The target is the catalytic region of a lytic transglycosylase from Gammaproteobacteria, and the starting design was a 65-residue minibinder with three helices.

Target sequence: MAVFKSIGCNRFGVVIATLLCHGIPTSWAKDSIPANYRHIAAEHRLPADVLYSVAITESGQKLRSGKLRPWPWTLNVAGKALRYPTRLAAWRGLTEYLQQGVDLIDIGIMQVNWRYHREQLGSPWQALEPFHNTRTGARILKREHQKTGTWKTAIGHYHSPGSKPKQQERAQHYTQRVVKRMAQLRSE

Starting binder sequence: MEETLEEVERAMERELEAVRKRLGGIIKIPEDATPEQFSELLLQSMEEPRNSDEKDAIYDAFIAP

Predicted complex (target, then binder):
């Protein structure tokens, strides 16, 4: 009988643990980066794990299974995350804020800010479109990489692009969150 | 010019009908569900999926072309 040690996650040992590991579908590892994100990343010449990890960090919704998935019907207003069950509901929420003169709103899978990127986002309905929103975020990430030279700095600047000390602290914390997510994905 | 609610609702109906066709063999969707009711059912199924195929199919129906 083999002994399983799960503490420290560096040993494997019990027959029961072997059966449990053998029973876990490997499809979870194979599906760690969905094909659509790999396609958009290739289109913009980004690492797919960078794009998907940013998407999960920005709009991830934890399912009952424990798996995180980016959720496209997501807004953020003044640090408050608003998740909607439908694109129409998100659109109604978004347009209500815009009618009130509130435009500092992060939108969609990539949490693209309306005030700073509205020309690229298009209409509120287009801004919520999953491919368009993700492509818009991919372009912003790519531009930050071109300016900074490394993906770690680009990731931080995606969230907090300024040079002030507080902005740089937020960028560093964000980078740590995204890099941790990347480490949870398969090897690059 | 901002889009109207009516234009957006028609676009949503077309999009959800395509999603309904992709998912008709995977989840049961009432014929008289409004677009909002249908989308809420999809969200609930994603949060409480009966199997991994259902969860992935629902996600892909919103994201994949």
């Amino acid at each position: 009988m083999a002994v399983f040690k799960s503490i420290g996650c560096n040993r494997f040992g019990v027959v029961i643990a072997t059966l449990l590991c053998h029973g876990i579908p490997t499809s979870w590892a194979k599906d760690s980066i969905p094909a659509n994100y790999r396609h958009i990343a290739a289109e913009h010449r980004l690492p797919a794990d960078v794009l998907y990890s940013v998407a999960i960090t920005e709009s991830g919704q934890k399912l009952r299974s424990g798996k995180l998935r980016p959720w496209p019907w997501t807004l953020n207003v003044a640090g408050k995350a608003l998740r909607y069950p439908t694109r129409l509901a998100a659109w109604r929420g978004l347009t209500e804020y815009l009618q009130q003169g509130v435009d500092l709103i992060d939108i969609g899978i990539m949490q693209v800010n309306w005030r700073y990127h509205r020309e690229q986002l298009g209409s509120p309905w287009q801004a919520l479109e999953p491919f368009h929103n993700t492509r818009t975020g991919a372009r912003i990430l790519k531009r930050e990489h071109q300016k900074t030279g490394t993906w770690k700095t680009a990731i931080g600047h995606y969230h907090s692009p300024g040079s002030k000390p507080k902005q740089q602290e937020r960028a560093q914390h964000y980078t740590q969150r995204v890099v941790k997510r990347m480490a949870q994905l398969r090897s690059e | 010019m901002e889009e109207t609610l009516e234009e957006v609702e028609r676009a949503m109906e077309r999009e959800l009908e395509a999603v309904r066709k992709r998912l008709g063999g995977i989840i049961k969707i009432p014929e008289d569900a409004t677009p909002e009711q249908f989308s809420e059912l999809l969200l609930q199924s994603m949060e409480e999926p009966r199997n991994s195929d259902e969860k992935d199919a629902i996600y892909d129906a919103f994201i994949a072309p």

All structures and binding effects described here were computed, and none was observed in an experiment.

The binder's first helix lay against the target's Trp91 and Trp125, with binder Glu3 hydrogen bonding nearby and Glu15 forming a salt bridge to target Arg87. The second helix laid Leu43 and Met46 against the target's Trp71. The third ran along a basic stretch of the target that includes Lys67 and Arg69, and the binder's last residue, Pro65, rested on target Phe131.

## Trial 1: T4A

Thr4, in the binder's opening loop, only grazed the target's Trp91. Replacing it with alanine was predicted to diminish binding. The variant had no reliable pose, and so faint a contact does not explain the loss. Threonine often caps the start of a helix, so it may have been supporting the binder's own structure.

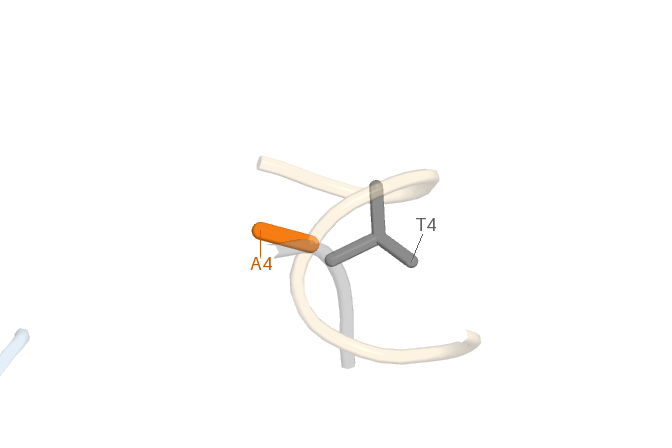
T4A has no target residue near enough to draw; close-ups show the old side chain in gray, the new one in orange and any target residues in blue. Dashes in these pictures mark polar contacts in a single prediction; some don't hold up in repeat predictions, and the text doesn't count them.

## Trial 2: E40N + M46F

Both substitutions fell in the second helix, where Glu40 had no lasting target contact and Met46 packed against target Trp71. Predicted affinity was essentially unchanged, and the starting design was kept.

Asn40 also stayed out of contact, while Phe46 reached the target's Gln61, Trp71 and Pro85. The pose shifted, moving binder Lys55 away from target Lys67 but breaking the salt bridge from binder Asp56 to target Arg69. These effects may have offset one another.

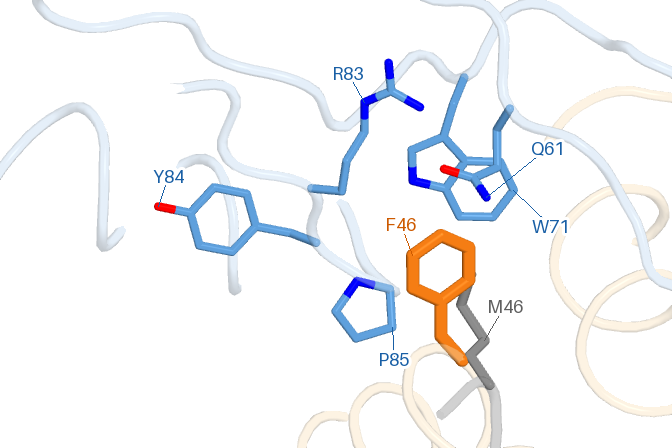
M46F beside target Gln61, Trp71, Arg83, Tyr84 and Pro85, with the old binder overlaid on the new pose.

## Trial 3: V8W + K55W

Val8 in the first helix sat against the target's Trp91 and Trp125. Lys55 in the third hydrogen bonded to target Ser65, close to the like charge of target Lys67. With tryptophan at both positions, the design was less likely to bind, by the model.

No dependable pose emerged. A bulky ring may not fit where valine nestled against the target's tryptophans, although either substitution could have been responsible.

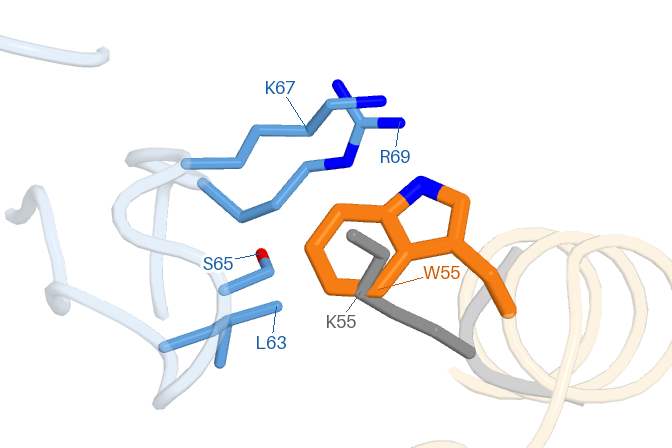
K55W near target Leu63, Ser65, Lys67 and Arg69, with the variant overlaid on the earlier design's pose.

## Trial 4: S52D + K55Q

Ser52, in the third helix, had no persistent target contact, and Lys55 still lay by the target's Ser65 and Lys67. The pair brought a large predicted gain and was carried forward in the best design so far.

Gln55 kept the hydrogen bond to target Ser65 and packed against target Leu63, while Asp52 just brushed Ser65. Binder Asp56 gained a salt bridge to target Lys67, and binder Pro49 met target Arg64, though binder Leu43 left target Trp71. Removing a positive charge and adding a negative one probably suited this basic surface, but neither change was tested alone.

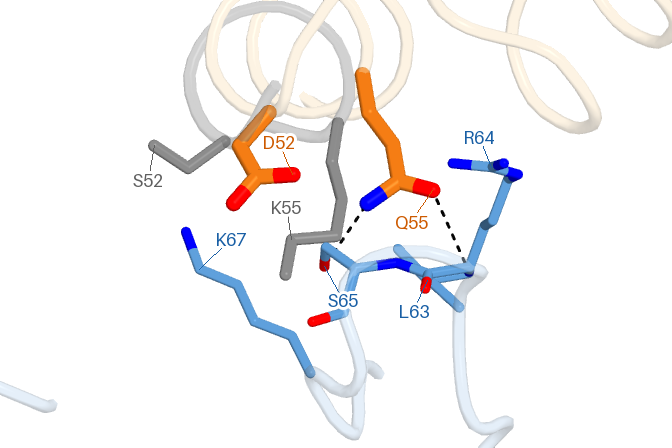
K55Q and S52D with target Leu63, Arg64, Ser65 and Lys67.

## Trial 5: E3P + M12L

Glu3 hydrogen bonded to the target's Trp91, Ser123 and the backbone of Trp125, and lay against both tryptophans. Met12, in the first helix, packed against target Leu88 and Trp125. These substitutions were predicted to destabilize the complex severely.

The model could not place the variant with confidence. Proline cannot reproduce glutamate's side-chain hydrogen bonds, which is a plausible cause, though branched leucine may also have fitted less well than flexible methionine.

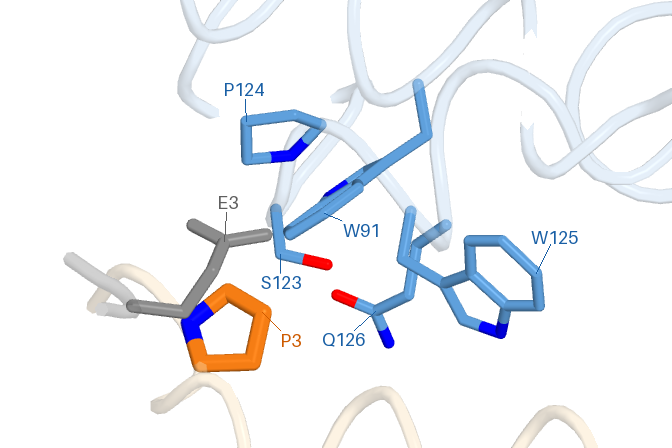
E3P with target Trp91, Ser123, Pro124, Trp125 and Gln126.

## Trial 6: D60W + I63Y

In the third helix, Asp60 formed a salt bridge with target Arg69, and Ile63 packed against target Trp71, Pro72 and Trp73. Predicted affinity was much lower with the two aromatic replacements.

The pose shifted, leaving Trp60 without a steady partner and Tyr63 against the target's Ile40, Phe131 and Arg135. Binder Pro65 lost its contacts with target Asn36, Tyr37 and Ile109. The lost charge pair and the added bulk may both have unseated this end of the binder.

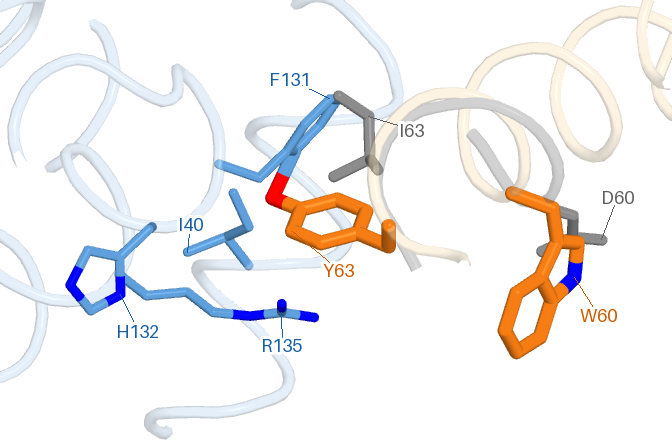
I63Y and D60W with target Ile40, Phe131, His132 and Arg135, the old binder overlaid on the new pose.

## Trial 7: D52S + Q55L

Asp52 lightly touched target Ser65, while Gln55 hydrogen bonded to that serine and packed against target Leu63. Restoring serine at 52 and placing leucine at 55 gave a predicted loss.

Leu55 packed against target Leu63 and Lys67 but offered no side-chain hydrogen bond, and Ser52 grazed Lys67. In the shifted pose, binder Tyr59 reached target Pro34 and Tyr37, while binder Ile63 left target Trp71 and Pro72. Removing lysine's charge was apparently not the whole benefit in trial 4: glutamine's amide, aspartate's charge or both probably contributed.

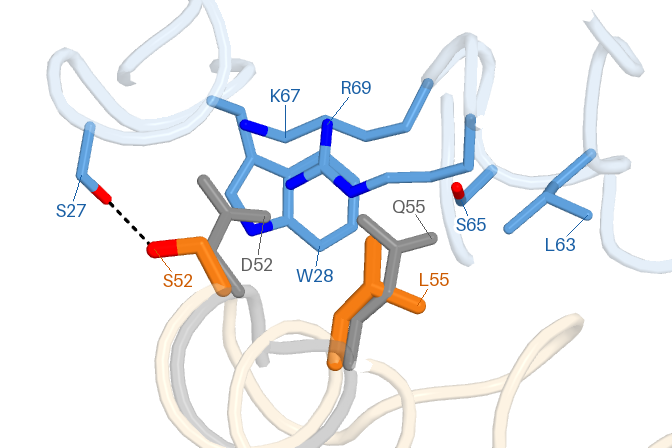
Q55L and D52S with target Ser27, Trp28, Leu63, Ser65, Lys67 and Arg69, the old binder overlaid on the new pose.

## Trial 8: E2R + Y59F

Glu2 skimmed the target's Arg118, Gly122 and Ser123. Tyr59, in the third helix, lay against target Arg69 and hydrogen bonded to the backbone of target Pro70. The combination was predicted to diminish binding sharply.

The binder shifted, placing Arg2 against target Gln99 and Phe59 against target Asn36, and its second helix lost contacts with target Trp71 and Pro85. Tyrosine's hydroxyl may have held the third helix in register, though a positive charge introduced near target Arg118 could also have hurt.

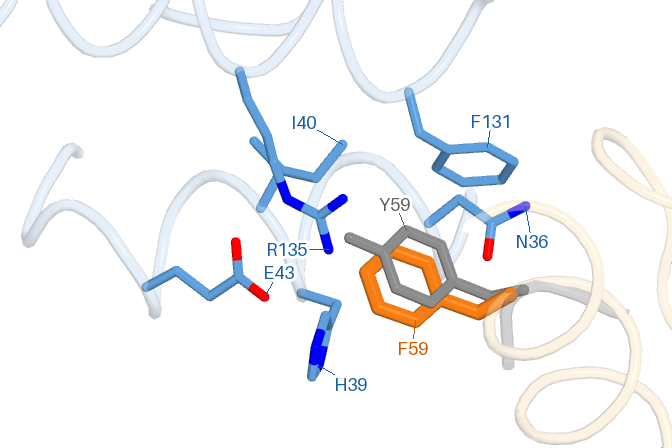
Y59F with target Asn36, His39, Ile40, Glu43, Phe131 and Arg135, the old binder overlaid on the new pose.

## Trial 9: M1Y + E2Y

Met1 packed against the target's Thr95, Leu98 and Gln99, whereas Glu2 made only glancing contacts. Tyrosine at both positions left predicted binding about where it was, and the pair was not kept.

Tyr2 settled against target Leu98, Trp114 and Pro124, while Tyr1 merely brushed target Ser123 and Pro124. Position 2 seems to have taken over the packing role of position 1, with little net benefit.

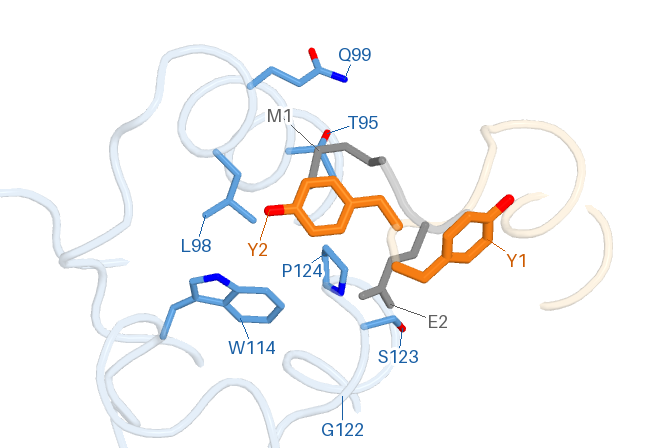
E2Y and M1Y with target Thr95, Leu98, Gln99, Trp114, Gly122, Ser123 and Pro124.

## Trial 10: P49Y + D56Y

Pro49, in the loop before the third helix, rested on target Arg64, and Asp56 formed salt bridges with target Lys67 and Arg69. By the model, this variant was far less likely to bind.

Tyr49 found no stable contact. Tyr56 packed against the target's Leu63, Lys67 and Arg69 and hydrogen bonded to its Ser65, and binder Ser39 picked up target Thr86. This extra packing probably could not replace charge pairing, although Tyr49 may share the blame.

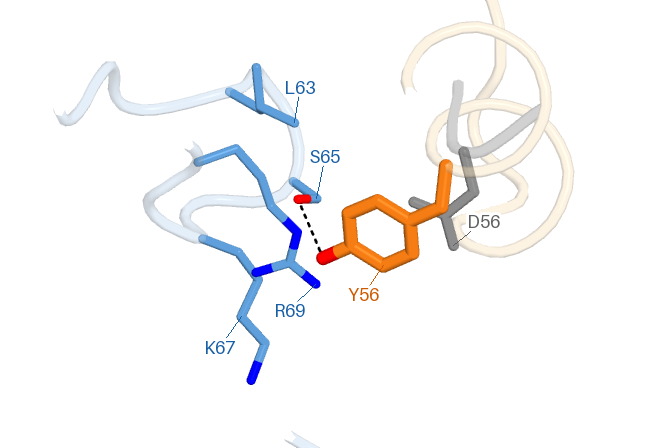
D56Y with target Leu63, Ser65, Lys67 and Arg69.

## Trial 11: D56G + D60T

Asp56 paired with the target's Lys67 and Arg69, and Asp60, a helical turn away, also paired with Arg69. Replacing both led to a large predicted loss.

Neither Gly56 nor Thr60 held a target contact. The pose shifted, with binder Leu43 regaining target Trp71 and binder Pro49 leaving target Arg64. Loss of the salt bridges is the likeliest reason, and glycine may also have loosened the helix.

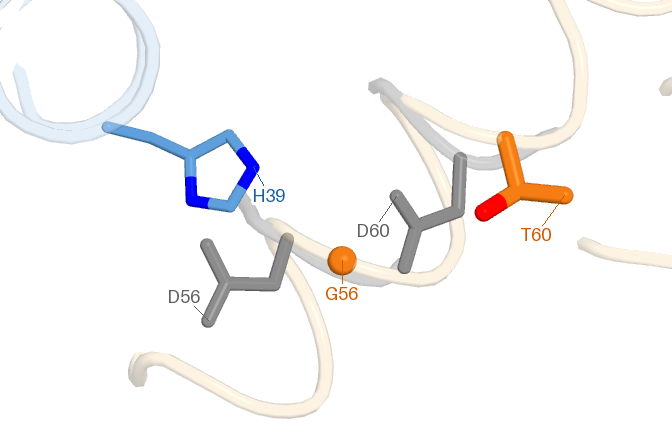
D56G and D60T with target His39, the old binder overlaid on the new pose.

## Trial 12: E2F + I63A

Glu2 sat at the fringe of the target's Arg118, Gly122 and Ser123, while Ile63 lay against target Trp71, Pro72 and Trp73. The pair was predicted to boost binding, and both substitutions joined the best design so far.

Phe2 packed against target Leu98, Gln99 and Pro124, and Ala63 still touched target Trp71 and Pro72. Binder Tyr59 gained target Trp71, and binder Glu47 made a backbone hydrogen bond to target Arg64 as Pro49 lost touch with it. The ring may have covered a greasy patch while alanine let the third helix settle, but their contributions cannot be separated.

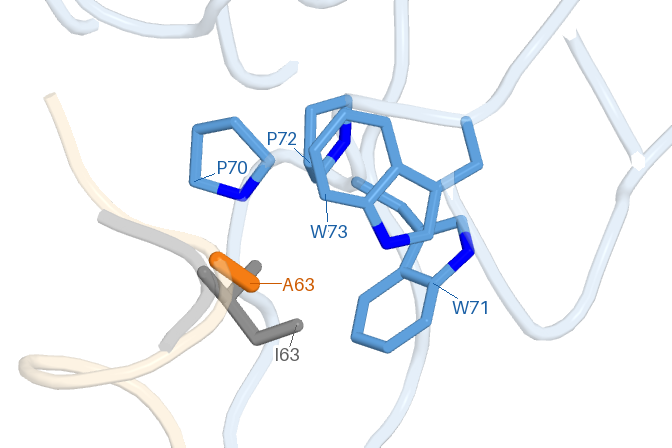
I63A with target Pro70, Trp71, Pro72 and Trp73.

## Trial 13: D56M

In the updated design, Asp56 held a salt bridge to target Lys67. Methionine in its place was predicted to destabilize the complex greatly.

The binder adopted a different pose, with Met56 against target His39. This single substitution isolated what trials 10 and 11 had suggested. Tyrosine, glycine and methionine differ widely in size but are all uncharged, so aspartate's negative charge probably helped locate the helix.

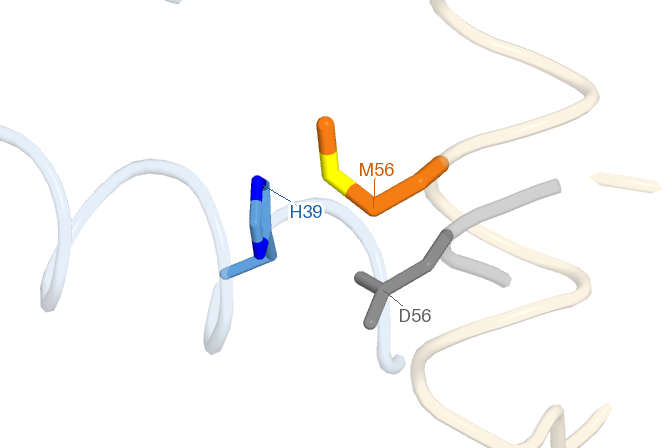
D56M with target His39, the old binder overlaid on the new pose.

## Trial 14: P49A

By this stage, the loop residue Pro49 had no consistent contact with the target. Predicted affinity was higher with alanine, which was carried forward.

Ala49 did not engage the target either. Elsewhere, binder Glu15 gained a hydrogen bond and packing with target Trp125, and binder Ser39 met target Thr86. Binder Gln55 lost a contact with target Arg64, as did Ala63 with target Trp71. The benefit was presumably indirect, perhaps because a less constrained loop let the helices seat better.

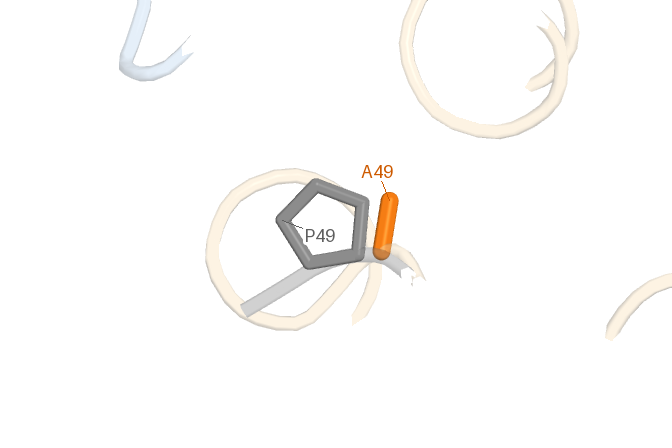
P49A, with no target residue close enough to be drawn.

## Trial 15: S39A + R50K

Ser39, in the second helix, touched target Thr86, while Arg50 in the following loop had no regular target partner. The two changes were predicted to diminish binding and were dropped.

Ala39 still touched target Thr86, and Lys50 remained unengaged. Binder Glu15 lost its hydrogen bond to target Trp125, but contacts at the substituted positions do not explain the result.

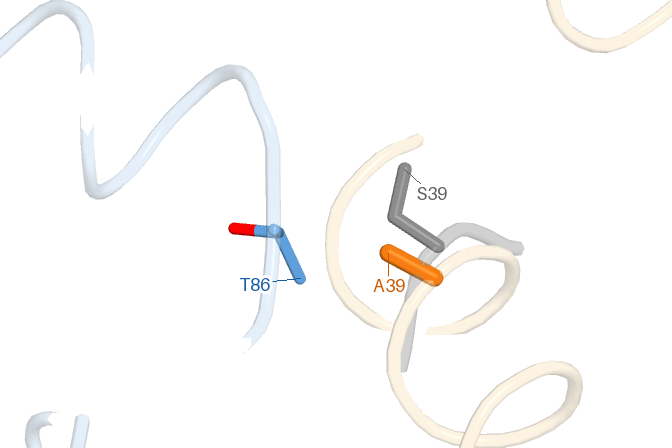
S39A with target Thr86.

## Trial 16: L43F

Leu43, in the second helix, packed against the target's Trp71 and Pro85. Phenylalanine made no appreciable difference to predicted affinity, so leucine stayed.

Phe43 had the same partners. Binder Ala63 regained target Trp71, while binder Glu15 lost target Trp125 and binder Pro65 lost target Ile40. The site appeared to accept either hydrophobic side chain without rewarding the larger one.

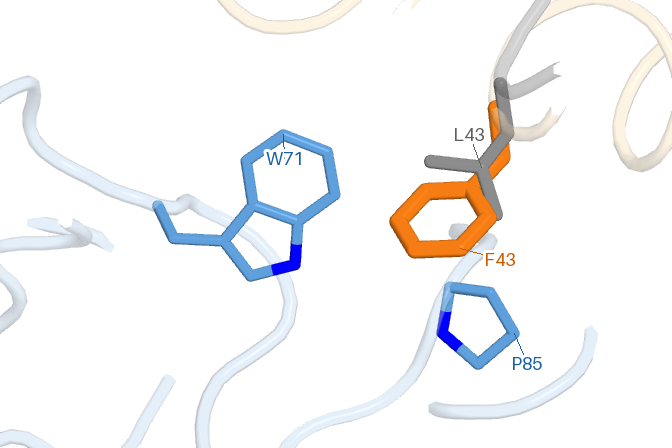
L43F with target Trp71 and Pro85.

## Trial 17: M1F + E3K

Met1 now only skirted the target's Arg118, Ser123 and Pro124. Glu3 still hydrogen bonded to target Trp91, Ser123 and the backbone of Trp125. Predicted affinity was far lower after these substitutions.

Phe1 was as loosely engaged as methionine had been, and Lys3 only grazed the target's Trp91 and Trp125. Binder Phe2, Met12 and Glu15 also lost contacts. Lysine cannot accept hydrogen bonds as a carboxylate does, making position 3 the likelier cause. That agrees with trial 5, though Glu3 was never changed alone.

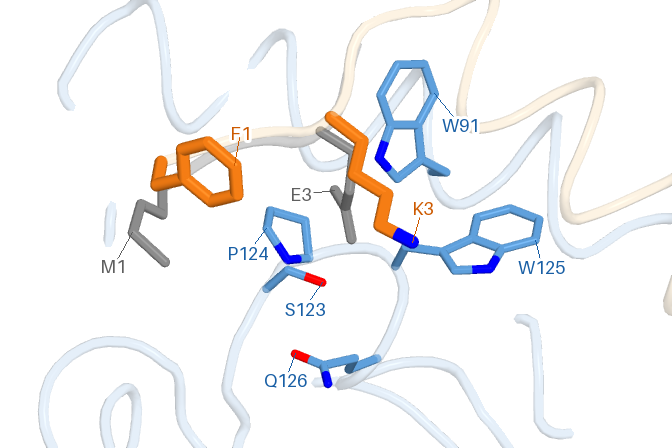
E3K and M1F with target Trp91, Ser123, Pro124, Trp125 and Gln126.

## What this target wants from a binder

The best design overall came from trial 14 and carried E2F + P49A + S52D + K55Q + I63A. It was predicted to bind far better than the starting design, with a confidently modelled interface.

Final binder sequence: MFETLEEVERAMERELEAVRKRLGGIIKIPEDATPEQFSELLLQSMEEARNDDEQDAIYDAFAAP

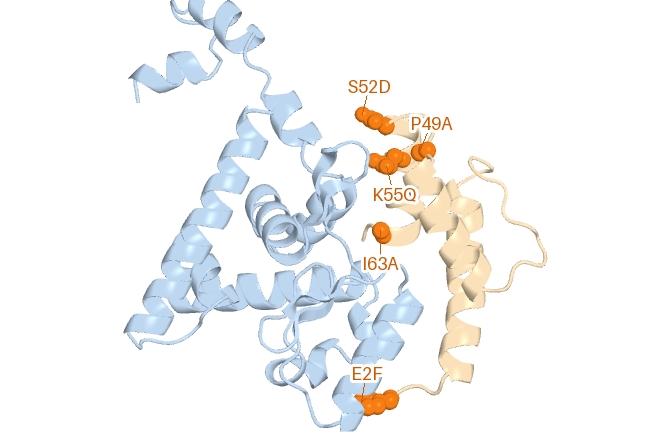
The whole final complex, with the target in pale blue, the binder in pale orange and side chains that differ from the start as orange spheres.

Against the target's basic stretch, the predictions favor an acidic and polar third helix. Binder Asp56, paired with target Lys67 and Arg69, has the most direct support. Gln55, which hydrogen bonds to target Ser65, was favored together with Asp52. Asp60 and Tyr59 are worth keeping, though both were changed only alongside other positions.

Around the target's Trp91 and Trp125, the predictions favor hydrogen bond acceptors at binder Glu3 and Glu15, with Glu15 also pairing with target Arg87. Binder Leu5, Val8, Ala11 and Met12 supply nonpolar packing there. The target's Trp71 and Pro85 suit hydrophobic residues at binder positions 43 and 46, with no evident gain from aromatic rings, and binder Phe62 also covers Trp71. Phe2 near target Leu98 was favored together with a small residue at 63, and alanine was preferred to proline at 49. Binder Pro65 closes the interface against the target's Asn36, Tyr37, Ile40 and Phe131.

The predictions argue most clearly against neutralizing binder position 56. They also caution against replacing Glu3 or Thr4, returning a positive charge to 55, or placing bulky rings at 8, 55, 60 or 63, although most of that evidence came from paired substitutions.